The target was a DUF4325 domain-containing protein from the Patescibacteria group, and the sequence used may represent just one of its domains.

Target sequence: MNLELKKFGTMLISRPAGREAWLAARAYTLPQSLRGQIVVDFSGVAVLAPSWADEFLTKLVEKYGKEAVSFAHTENPSVLATLKTLRLT

The binder was an antibody Fv, numbered here sequentially along each chain.

Starting design: VH: EVQLVQSGAEVKKPGESLKISCKGSGYTFTNPYIGWVRQMPGKGLEWMGYIDINKGNTRYSEKFKVQVTISADKSISTAYLQWSSLKASDTAMYYCARDYDDDDQSDALAVWGQGTLVTVSS VL: DIVMTQTPLSLSVTPGQPASISCRSSQSLDDGDAIIELHWYLQKPGQSPQLLIYEVSNRASGVPDRFSGSGSGTDFTLKISRVEAEDVGVYYCMQADKAPLTFGQGTKVEIK

Here is the predicted structure of the unmutated complex.
């Protein structure tokens, strides 16, 4: 599946907003099954902070496994820096 | 009626290669995933990994990632479990298993093969 | 990895009496979803495992209603209201909430 992060906003910066986005994605978007692939799409994201990503991306990888999660459109410097900081690359 | 039929028992020596198979039948599936489970003699069940038999995508439990190779031939609906160099510690029963035809439902392993006993003796 | 711990590891039961098996997970399997990915299997002597209960409490097709499951969080229970001779074997819980899938170590049920 393709998961477009821009639907949670273009400024993904606070831990509370990341947790809220995670709960919403779990309720309405993400599959129950651990099988399959999840492509996280960063198109349209202006800023990604480690605290937001830790509440969302860290939990996503923890649930589905590193091999199930890939990242697309990661050229934005804040996205690259955040992914490196959390060791998600 | 979904069925998983596995290849027969194997007796091998350390250092030999081996490839065992699991063939699916009963064609109501939209779910191409086949998983592998090991049971060492007198021990419990261990999930090893799975494959999407259509796309060839694999996932491994970290424990088994370097010990085995999971592969498939979608033209005959068959998944494989393979060792390049068997060890005595590979002696076990190996099951394949899958869930029902439901894309985003439970990962309950609902259908199991009959098992393939692999014996590796020095 | 989530560790699943079963108690007891062995259970000897008089026919017609109830049996209860506990399964505990090292992390909560309740992560805000309505569905809890906790499943139970029975492996009868000389046979492949078979799905008994899925998603905590739902009986798989053909499973008698003397089998029931319950639980939440980290604590789950399988109950057999009246054990019959055909119920002997090893019972396993399994979680599918987080990768990788992990099983409990098993509970052997015997008739005495």
């Amino acid at each position: 599946m393709n998961l477009e992060l821009k639907k949670f906003g273009t400024m993904l910066i606070s831990r509370p907003a990341g947790r809220e986005a995670w709960l919403a994605a779990r309720a309405y978007t993400l599959p129950q099954s651990l099988r399959g692939q999840i492509v996280v799409d960063f198109s349209g994201v202006a800023v990604l902070a480690p605290s937001w990503a830790d509440e969302f991306l860290t939990k996503l990888v923890e649930k589905y496994g590193k091999e199930a999660v890939s990242f697309a459109h990661t050229e934005n410097p804040s996205v690259l820096a955040t992914l490196k900081t959390l060791r998600l690359t | 009626e979904v069925q998983l039929v596995q290849s027969g028992a194997e007796v091998k020596k350390p250092g030999e290669s081996l490839k065992i198979s699991c063939k699916g039948s009963g064609y109501t599936f939209t779910n191409p995933y086949i998983g592998w489970v090991r049971q060492m003699p007198g021990k419990g069940l261990e999930w090893m990994g799975y494959i999407d038999i259509n796309k060839g995508n694999t996932r491994y439990s970290e424990k088994f990632k370097v010990q085995v190779t999971i592969s498939a031939d979608k033209s005959i609906s068959t998944a494989y479990l393979q060792w390049s160099s068997l060890k005595a510690s590979d002696t076990a029963m190996y099951y394949c298993a899958r869930d029902y035809d439901d894309d985003d439902q439970s990962d309950a392993l609902a259908v199991w093969g009959q098992g393939t006993l692999v014996t590796v003796s020095s | 990895d989530i560790v699943m711990t079963q108690t007891p590891l062995s259970l000897s039961v008089t026919p017609g009496q109830p049996a209860s098996i506990s399964c505990r997970s090292s992390q909560s399997l309740d992560d805000g979803d309505a569905i809890i990915e906790l499943h139970w299997y029975l492996q009868k002597p000389g046979q492949s495992p078979q799905l008994l209960i899925y998603e905590v409490s739902n009986r798989a097709s053909g499973v008698p209603d003397r089998f029931s499951g319950s639980g939440s969080g980290t604590d789950f229970t399988l109950k057999i209201s009246r054990v019959e001779a055909e119920d002997v074997g090893v019972y396993y819980c399994m979680q599918a909430d987080k990768a990788p899938l992990t099983f409990g170590q098993g509970t052997k049920v015997e008739i005495k």

The site on the target comprised a loop from Gln32 to Gly36 and two largely helical stretches, from Arg19 to Tyr28 and from Lys59 to Ala68. All structures and rankings were computed, and none was tested by experiment.

At the start, heavy-chain Tyr33, Tyr50 and Asp107 surrounded target Arg35, while heavy-chain Arg59, Tyr60 and Lys65 reached target Glu67. The light chain met target Arg26, Gln32, Glu62 and Lys63. Each round modified the best design so far, the incumbent, and was ranked against it.

## Round 1: heavy-chain 103 and 107

Heavy-chain D103E/D107I, both in CDR-H3, ranked far worse. Asp107 had formed a salt bridge with target Arg35 and hydrogen bonds to target Ser33 and the Leu34 backbone, whereas Asp103 had no lasting contact. The variant could not be placed reliably on the target. An isoleucine side chain can make none of those polar bonds, so D107I was the likelier cause, although the substitutions were not separated.

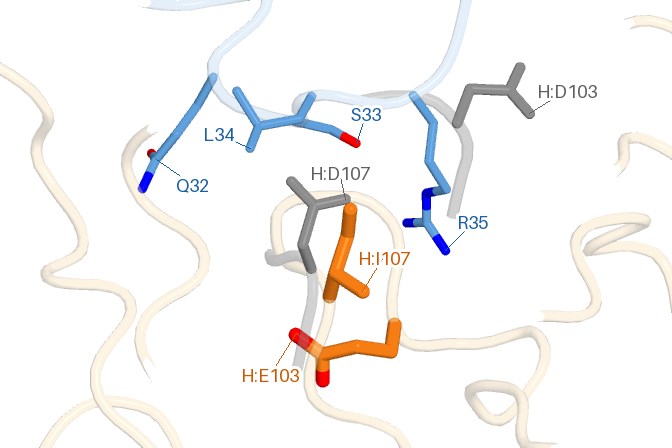
Heavy-chain D103E/D107I near target Gln32 to Arg35, with old side chains in gray, new ones in orange and target residues in blue. Throughout, dashed lines are the polar contacts of just the one model drawn; some don't hold up in repeat predictions, and the text doesn't count them.

## Round 2: heavy-chain 50

The calculation strongly disfavored heavy-chain Y50Q. This CDR-H2 tyrosine had rested against target Arg35, and with glutamine no dependable complex emerged. An aromatic ring offers arginine a broad, electron-rich face, which a flexible amide probably could not replace.

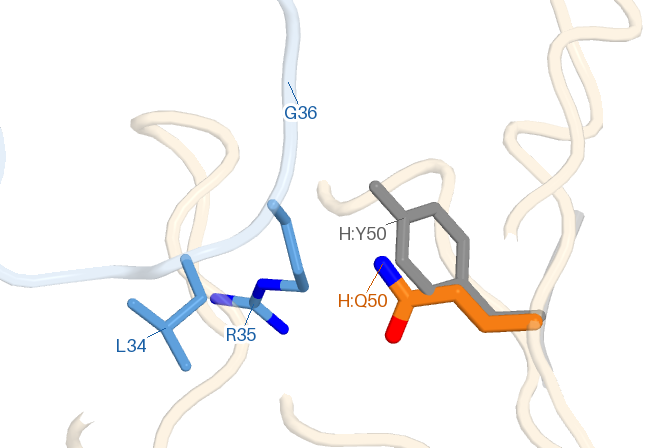
Heavy-chain Y50Q overlaid on the incumbent's pose, beside target Leu34, Arg35 and Gly36.

## Round 3: heavy-chain 105

With heavy-chain Q105D, the design ranked much worse. Gln105, in CDR-H3, had only grazed target Gln32, Ser33 and Arg35, yet the variant had no convincing binding mode. Such faint contacts did not explain the result. One possibility was that another negative charge disturbed an antibody loop already rich in aspartate.

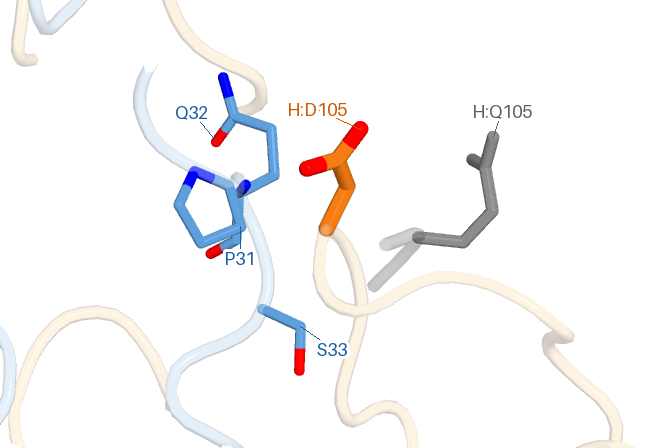
Heavy-chain Q105D overlaid on the incumbent's pose, near target Pro31, Gln32 and Ser33.

## Round 4: heavy-chain 59

Heavy-chain R59K, in CDR-H2, was heavily disfavored. Arg59 had hydrogen-bonded to the backbone of target Leu34 and Gly36 while lying against target Glu67 and Ala68. Lysine preserved the charge, but the antibody's placement became uncertain. The position seemed to depend on arginine's flat guanidinium group, which can donate hydrogen bonds across a wider span.

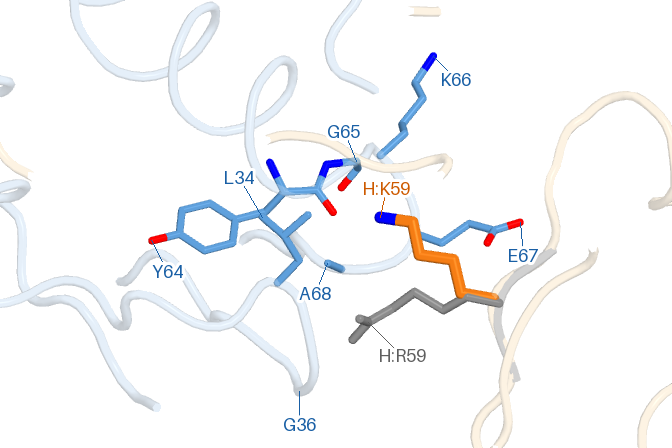
Heavy-chain R59K overlaid on the incumbent's pose, with target Leu34, Gly36 and Tyr64 to Ala68.

## Round 5: position 33 in both chains

The pair heavy-chain Y33R/light-chain D33Q ranked far worse. Heavy-chain Tyr33, in CDR-H1, had leaned on target Arg35, while light-chain Asp33, in CDR-L1, had no persistent partner. No trustworthy arrangement was found for the variant. Replacing a ring with a positive charge beside Arg35 plausibly caused repulsion, though a light-chain contribution could not be excluded.

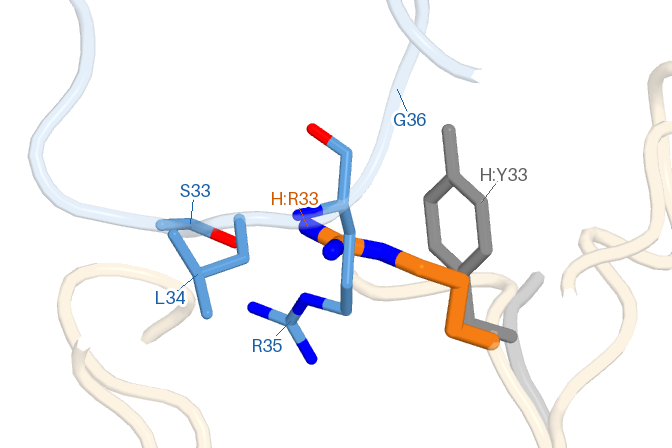
Heavy-chain Y33R overlaid on the incumbent's pose, beside target Ser33 to Gly36.

## Round 6: heavy-chain 53 and 57

Heavy-chain I53L/N57F left the ranking essentially unchanged. Within CDR-H2, position 53 made no consistent contact with either side chain, while Phe57 settled against target Gln37, which Asn57 had only brushed. The added packing at the edge of the site brought no evident net benefit, and neither substitution was kept.

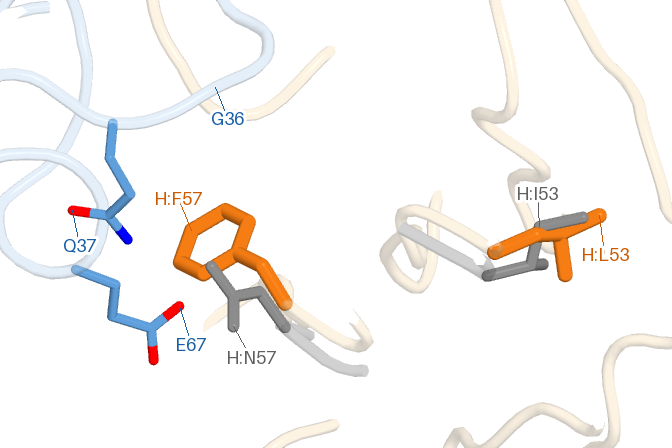
Heavy-chain I53L/N57F with target Gly36, Gln37 and Glu67.

## Round 7: heavy-chain 33

Heavy-chain Y33Q was strongly disfavored by the calculation. It removed the ring that had touched target Arg35, and the complex could no longer be modelled with confidence. Because glutamine is neutral and was introduced alone, the result suggested that losing the tyrosine was costly even without charge repulsion.

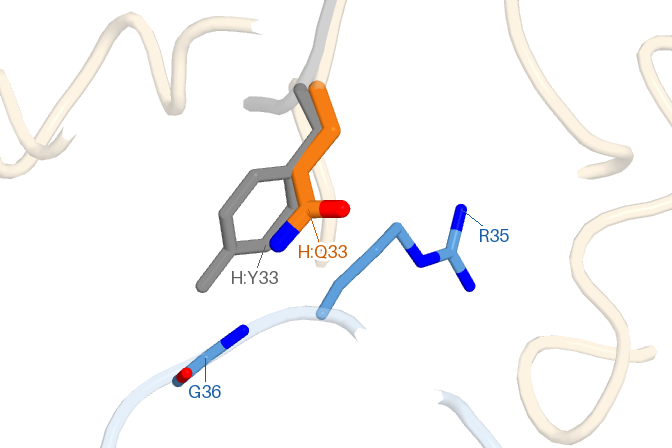
Heavy-chain Y33Q overlaid on the incumbent's pose, next to target Arg35 and Gly36.

## Round 8: heavy-chain 99

Heavy-chain D99T ranked much worse, leaving the starting design as the incumbent. Asp99, at the base of CDR-H3, had made only marginal contact with target Arg35, and the threonine variant had no reliable placement. The nearby carboxylate may have helped offset the arginine's charge or supported the shape of CDR-H3.

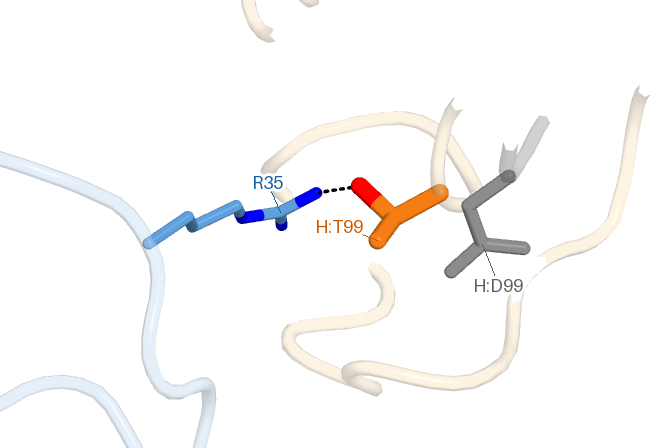
Heavy-chain D99T beside target Arg35.

## Round 9: light-chain 99

Light-chain A99F ranked better and became the incumbent. At this CDR-L3 position, alanine and phenylalanine made the same backbone-to-backbone hydrogen bond with target Lys63, so the local contact did not account for the gain.

Elsewhere, light-chain Asp31 gained a hydrogen bond to target Trp22, and light-chain Asp97 a salt bridge with target Arg26. Hydrogen bonds were lost between heavy-chain Arg59 and the target Gly36 backbone, and between the light-chain Asp31 backbone and target Arg26. The larger side chain may have subtly reseated the antibody.

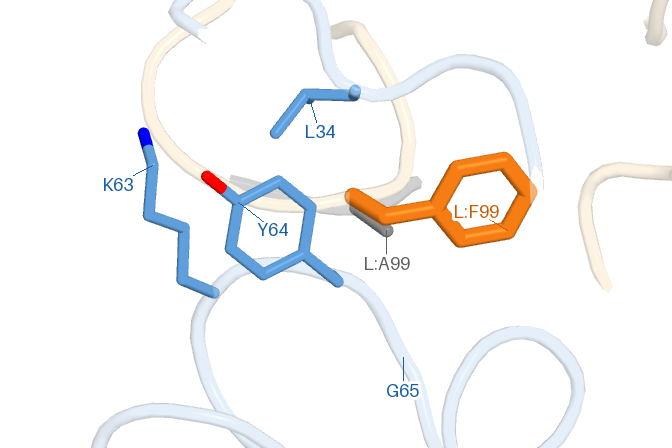
Light-chain A99F with target Leu34, Lys63, Tyr64 and Gly65.

## Round 10: heavy-chain 106 and light-chain 31

The calculation disfavored heavy-chain S106E/light-chain D31M. In CDR-L1, Asp31 had held a salt bridge with target Arg26 and a hydrogen bond to target Trp22, but methionine merely skimmed Arg26. In CDR-H3, Glu106 remained as loosely engaged with the target loop as serine had been, although heavy-chain Asp107 gained packing against target Arg35. Loss of the light-chain carboxylate was the most plausible explanation, but it was not tested alone.

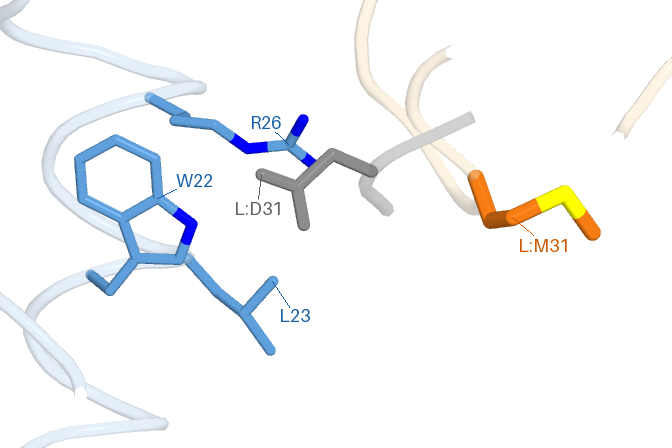
Light-chain D31M facing target Trp22, Leu23 and Arg26.

## Round 11: light-chain 99

Light-chain F99Y ranked far worse. Phe99 had bonded to target Lys63 through its backbone, which tyrosine could in principle also do, yet no credible complex was predicted. The added hydroxyl may have been crowded or left without a polar partner, but the contacts did not settle this.

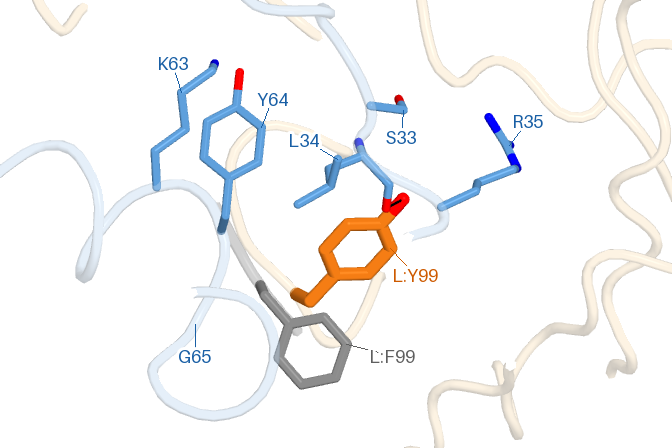
Light-chain F99Y with target Ser33 to Arg35 and Lys63 to Gly65.

## Round 12: heavy-chain 105 and light-chain 99

Heavy-chain Q105S/light-chain F99M was sharply disfavored. Met99 kept the backbone bond to target Lys63 and added packing against target Leu34 and Tyr64. Ser105 retained only a faint contact with target Gln32, losing those with Ser33 and Arg35.

Heavy-chain Arg59 recovered its bond to the target Gly36 backbone, and target Gln32 exchanged a hydrogen bond with light-chain Glu55 for one with the light-chain Ile35 backbone. These mixed changes did not explain so large a drop. Both positions had already proved sensitive, so either substitution could have been responsible.

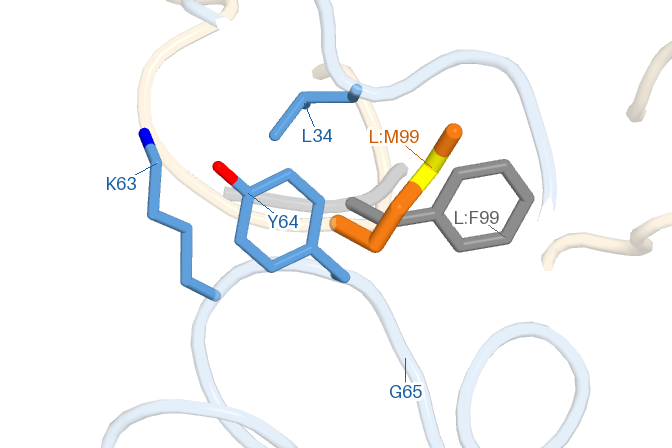
Light-chain F99M near target Leu34, Lys63, Tyr64 and Gly65.

## Round 13: light-chain 101

Light-chain L101P was favored by the calculation and joined A99F in the incumbent. Leucine had scarcely reached target Leu34, whereas proline nestled against it. Light-chain Phe99 now also packed against target Leu34 and Tyr64, and light-chain Ala34 against target Arg26. Proline restricts the backbone, so it may have held CDR-L3 in a shape suited to the hydrophobic patch around Leu34.

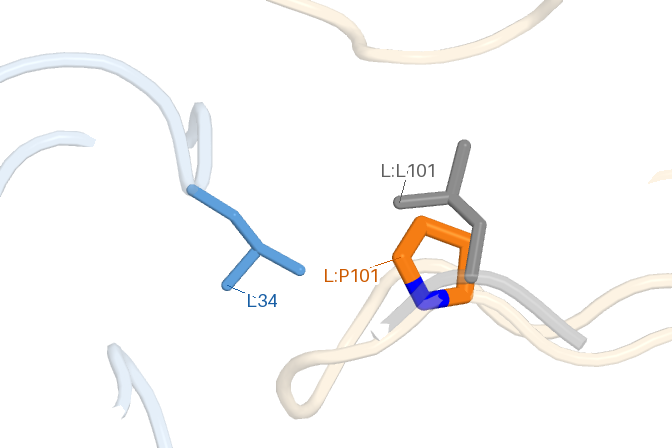
Light-chain L101P beside target Leu34.

## Round 14: light-chain 27 and 31

Light-chain Q27R/D31E ranked better, and both CDR-L1 substitutions were carried forward. Gln27 had lacked a stable contact, while Arg27 formed a salt bridge with target Glu62. Glu31 preserved aspartate's bonds to target Trp22 and Arg26 and added salt bridges with target Arg19 and Lys59, though packing against Leu23 and Arg26 was lost. Its extra methylene presumably carried the charge farther into this basic cluster.

Light-chain Lys98 also gained contact with target Glu62, while light-chain Phe99 lost its packing against target Tyr64. This round alone could not divide the credit between the substitutions.

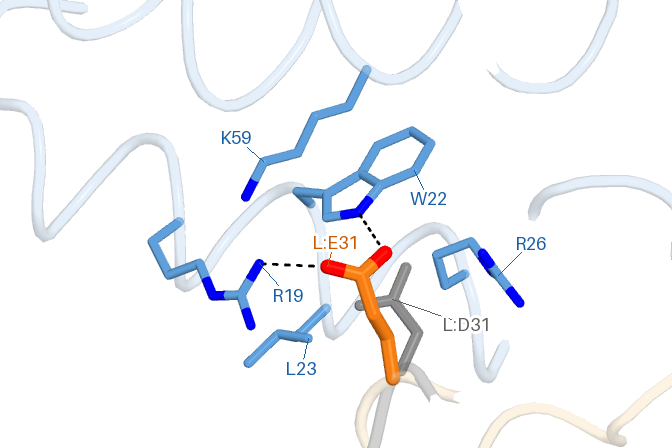
Light-chain D31E among target Arg19, Trp22, Leu23, Arg26 and Lys59.

## Round 15: heavy-chain 50

Heavy-chain Y50N ranked much worse. Tyrosine had pressed against target Arg35, but asparagine made no sustained contact. Heavy-chain Arg59 lost its salt bridge with target Glu67, and heavy-chain Ser106 and Asp107 lost hydrogen bonds to target Arg35 and Leu34, respectively. New hydrogen bonds to target Gly36, Glu62 and Glu67 did not compensate. Together with Y50Q, this suggested that the ring helped organize the surrounding interface in a way neither amide could.

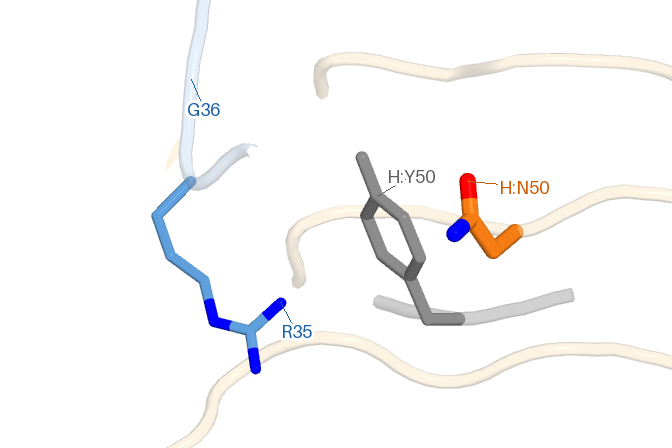
Heavy-chain Y50N near target Arg35 and Gly36.

## Round 16: light-chain 27

Light-chain R27S was disfavored. Arginine's salt bridge with target Glu62 disappeared, and serine found no regular partner on the target. Light-chain Lys98 formed its own bridge with Glu62, apparently an incomplete replacement. Because light-chain Glu31 was unchanged, this comparison supported a contribution from Arg27 itself.

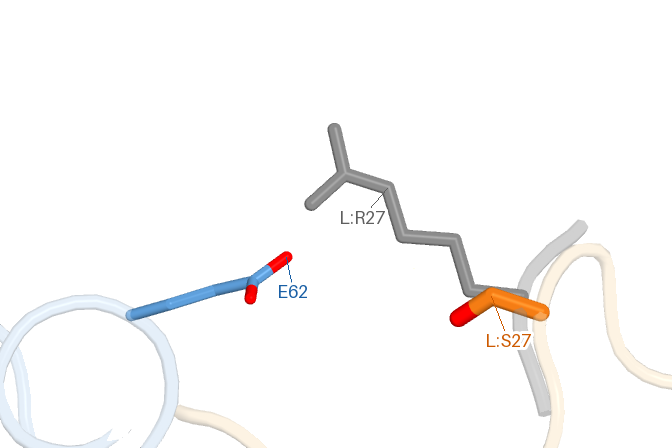
Light-chain R27S beside target Glu62.

## The resulting design

The best design was the incumbent from round 14, carrying light-chain Q27R/D31E/A99F/L101P and an unchanged heavy chain. It ranked far better than the start, and its interface was predicted with confidence.

Final design: VH: EVQLVQSGAEVKKPGESLKISCKGSGYTFTNPYIGWVRQMPGKGLEWMGYIDINKGNTRYSEKFKVQVTISADKSISTAYLQWSSLKASDTAMYYCARDYDDDDQSDALAVWGQGTLVTVSS VL: DIVMTQTPLSLSVTPGQPASISCRSSRSLDEGDAIIELHWYLQKPGQSPQLLIYEVSNRASGVPDRFSGSGSGTDFTLKISRVEAEDVGVYYCMQADKFPPTFGQGTKVEIK

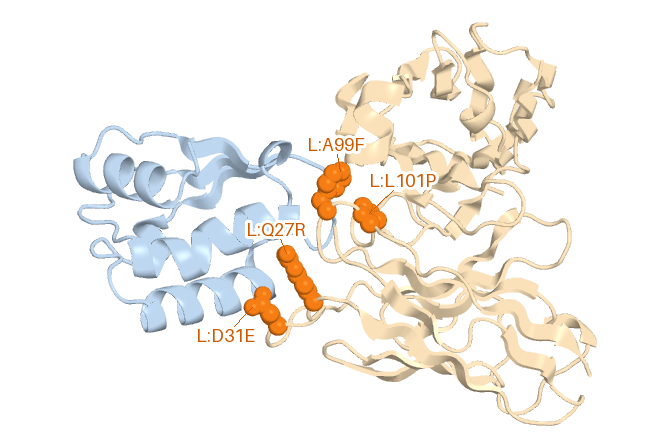
The whole final complex, with the target in pale blue, the binder in pale orange and side chains that differ from the start as orange spheres.

The predictions favored a binder that enclosed target Arg35 with aromatic rings at heavy-chain 33 and 50 and carboxylates at heavy-chain 99 and 107, both of which formed salt bridges with it in the final model. They also preferred arginine at heavy-chain 59, which ended up bonding to target Glu67 and the Tyr64 backbone, and glutamine at heavy-chain 105 despite its sparse contacts.

On the light chain, better predicted binding came with complementary charges in CDR-L1: arginine at 27 for target Glu62, and glutamate at 31 for target Arg19, Arg26 and Lys59. In CDR-L3, the calculation favored nonpolar phenylalanine at 99 and proline at 101 against target Leu34.

The rankings argued against replacing the heavy-chain tyrosines with amides or removing acids that faced target arginines. They also argued against lysine at heavy-chain 59 and tyrosine at light-chain 99, however conservative those substitutions looked.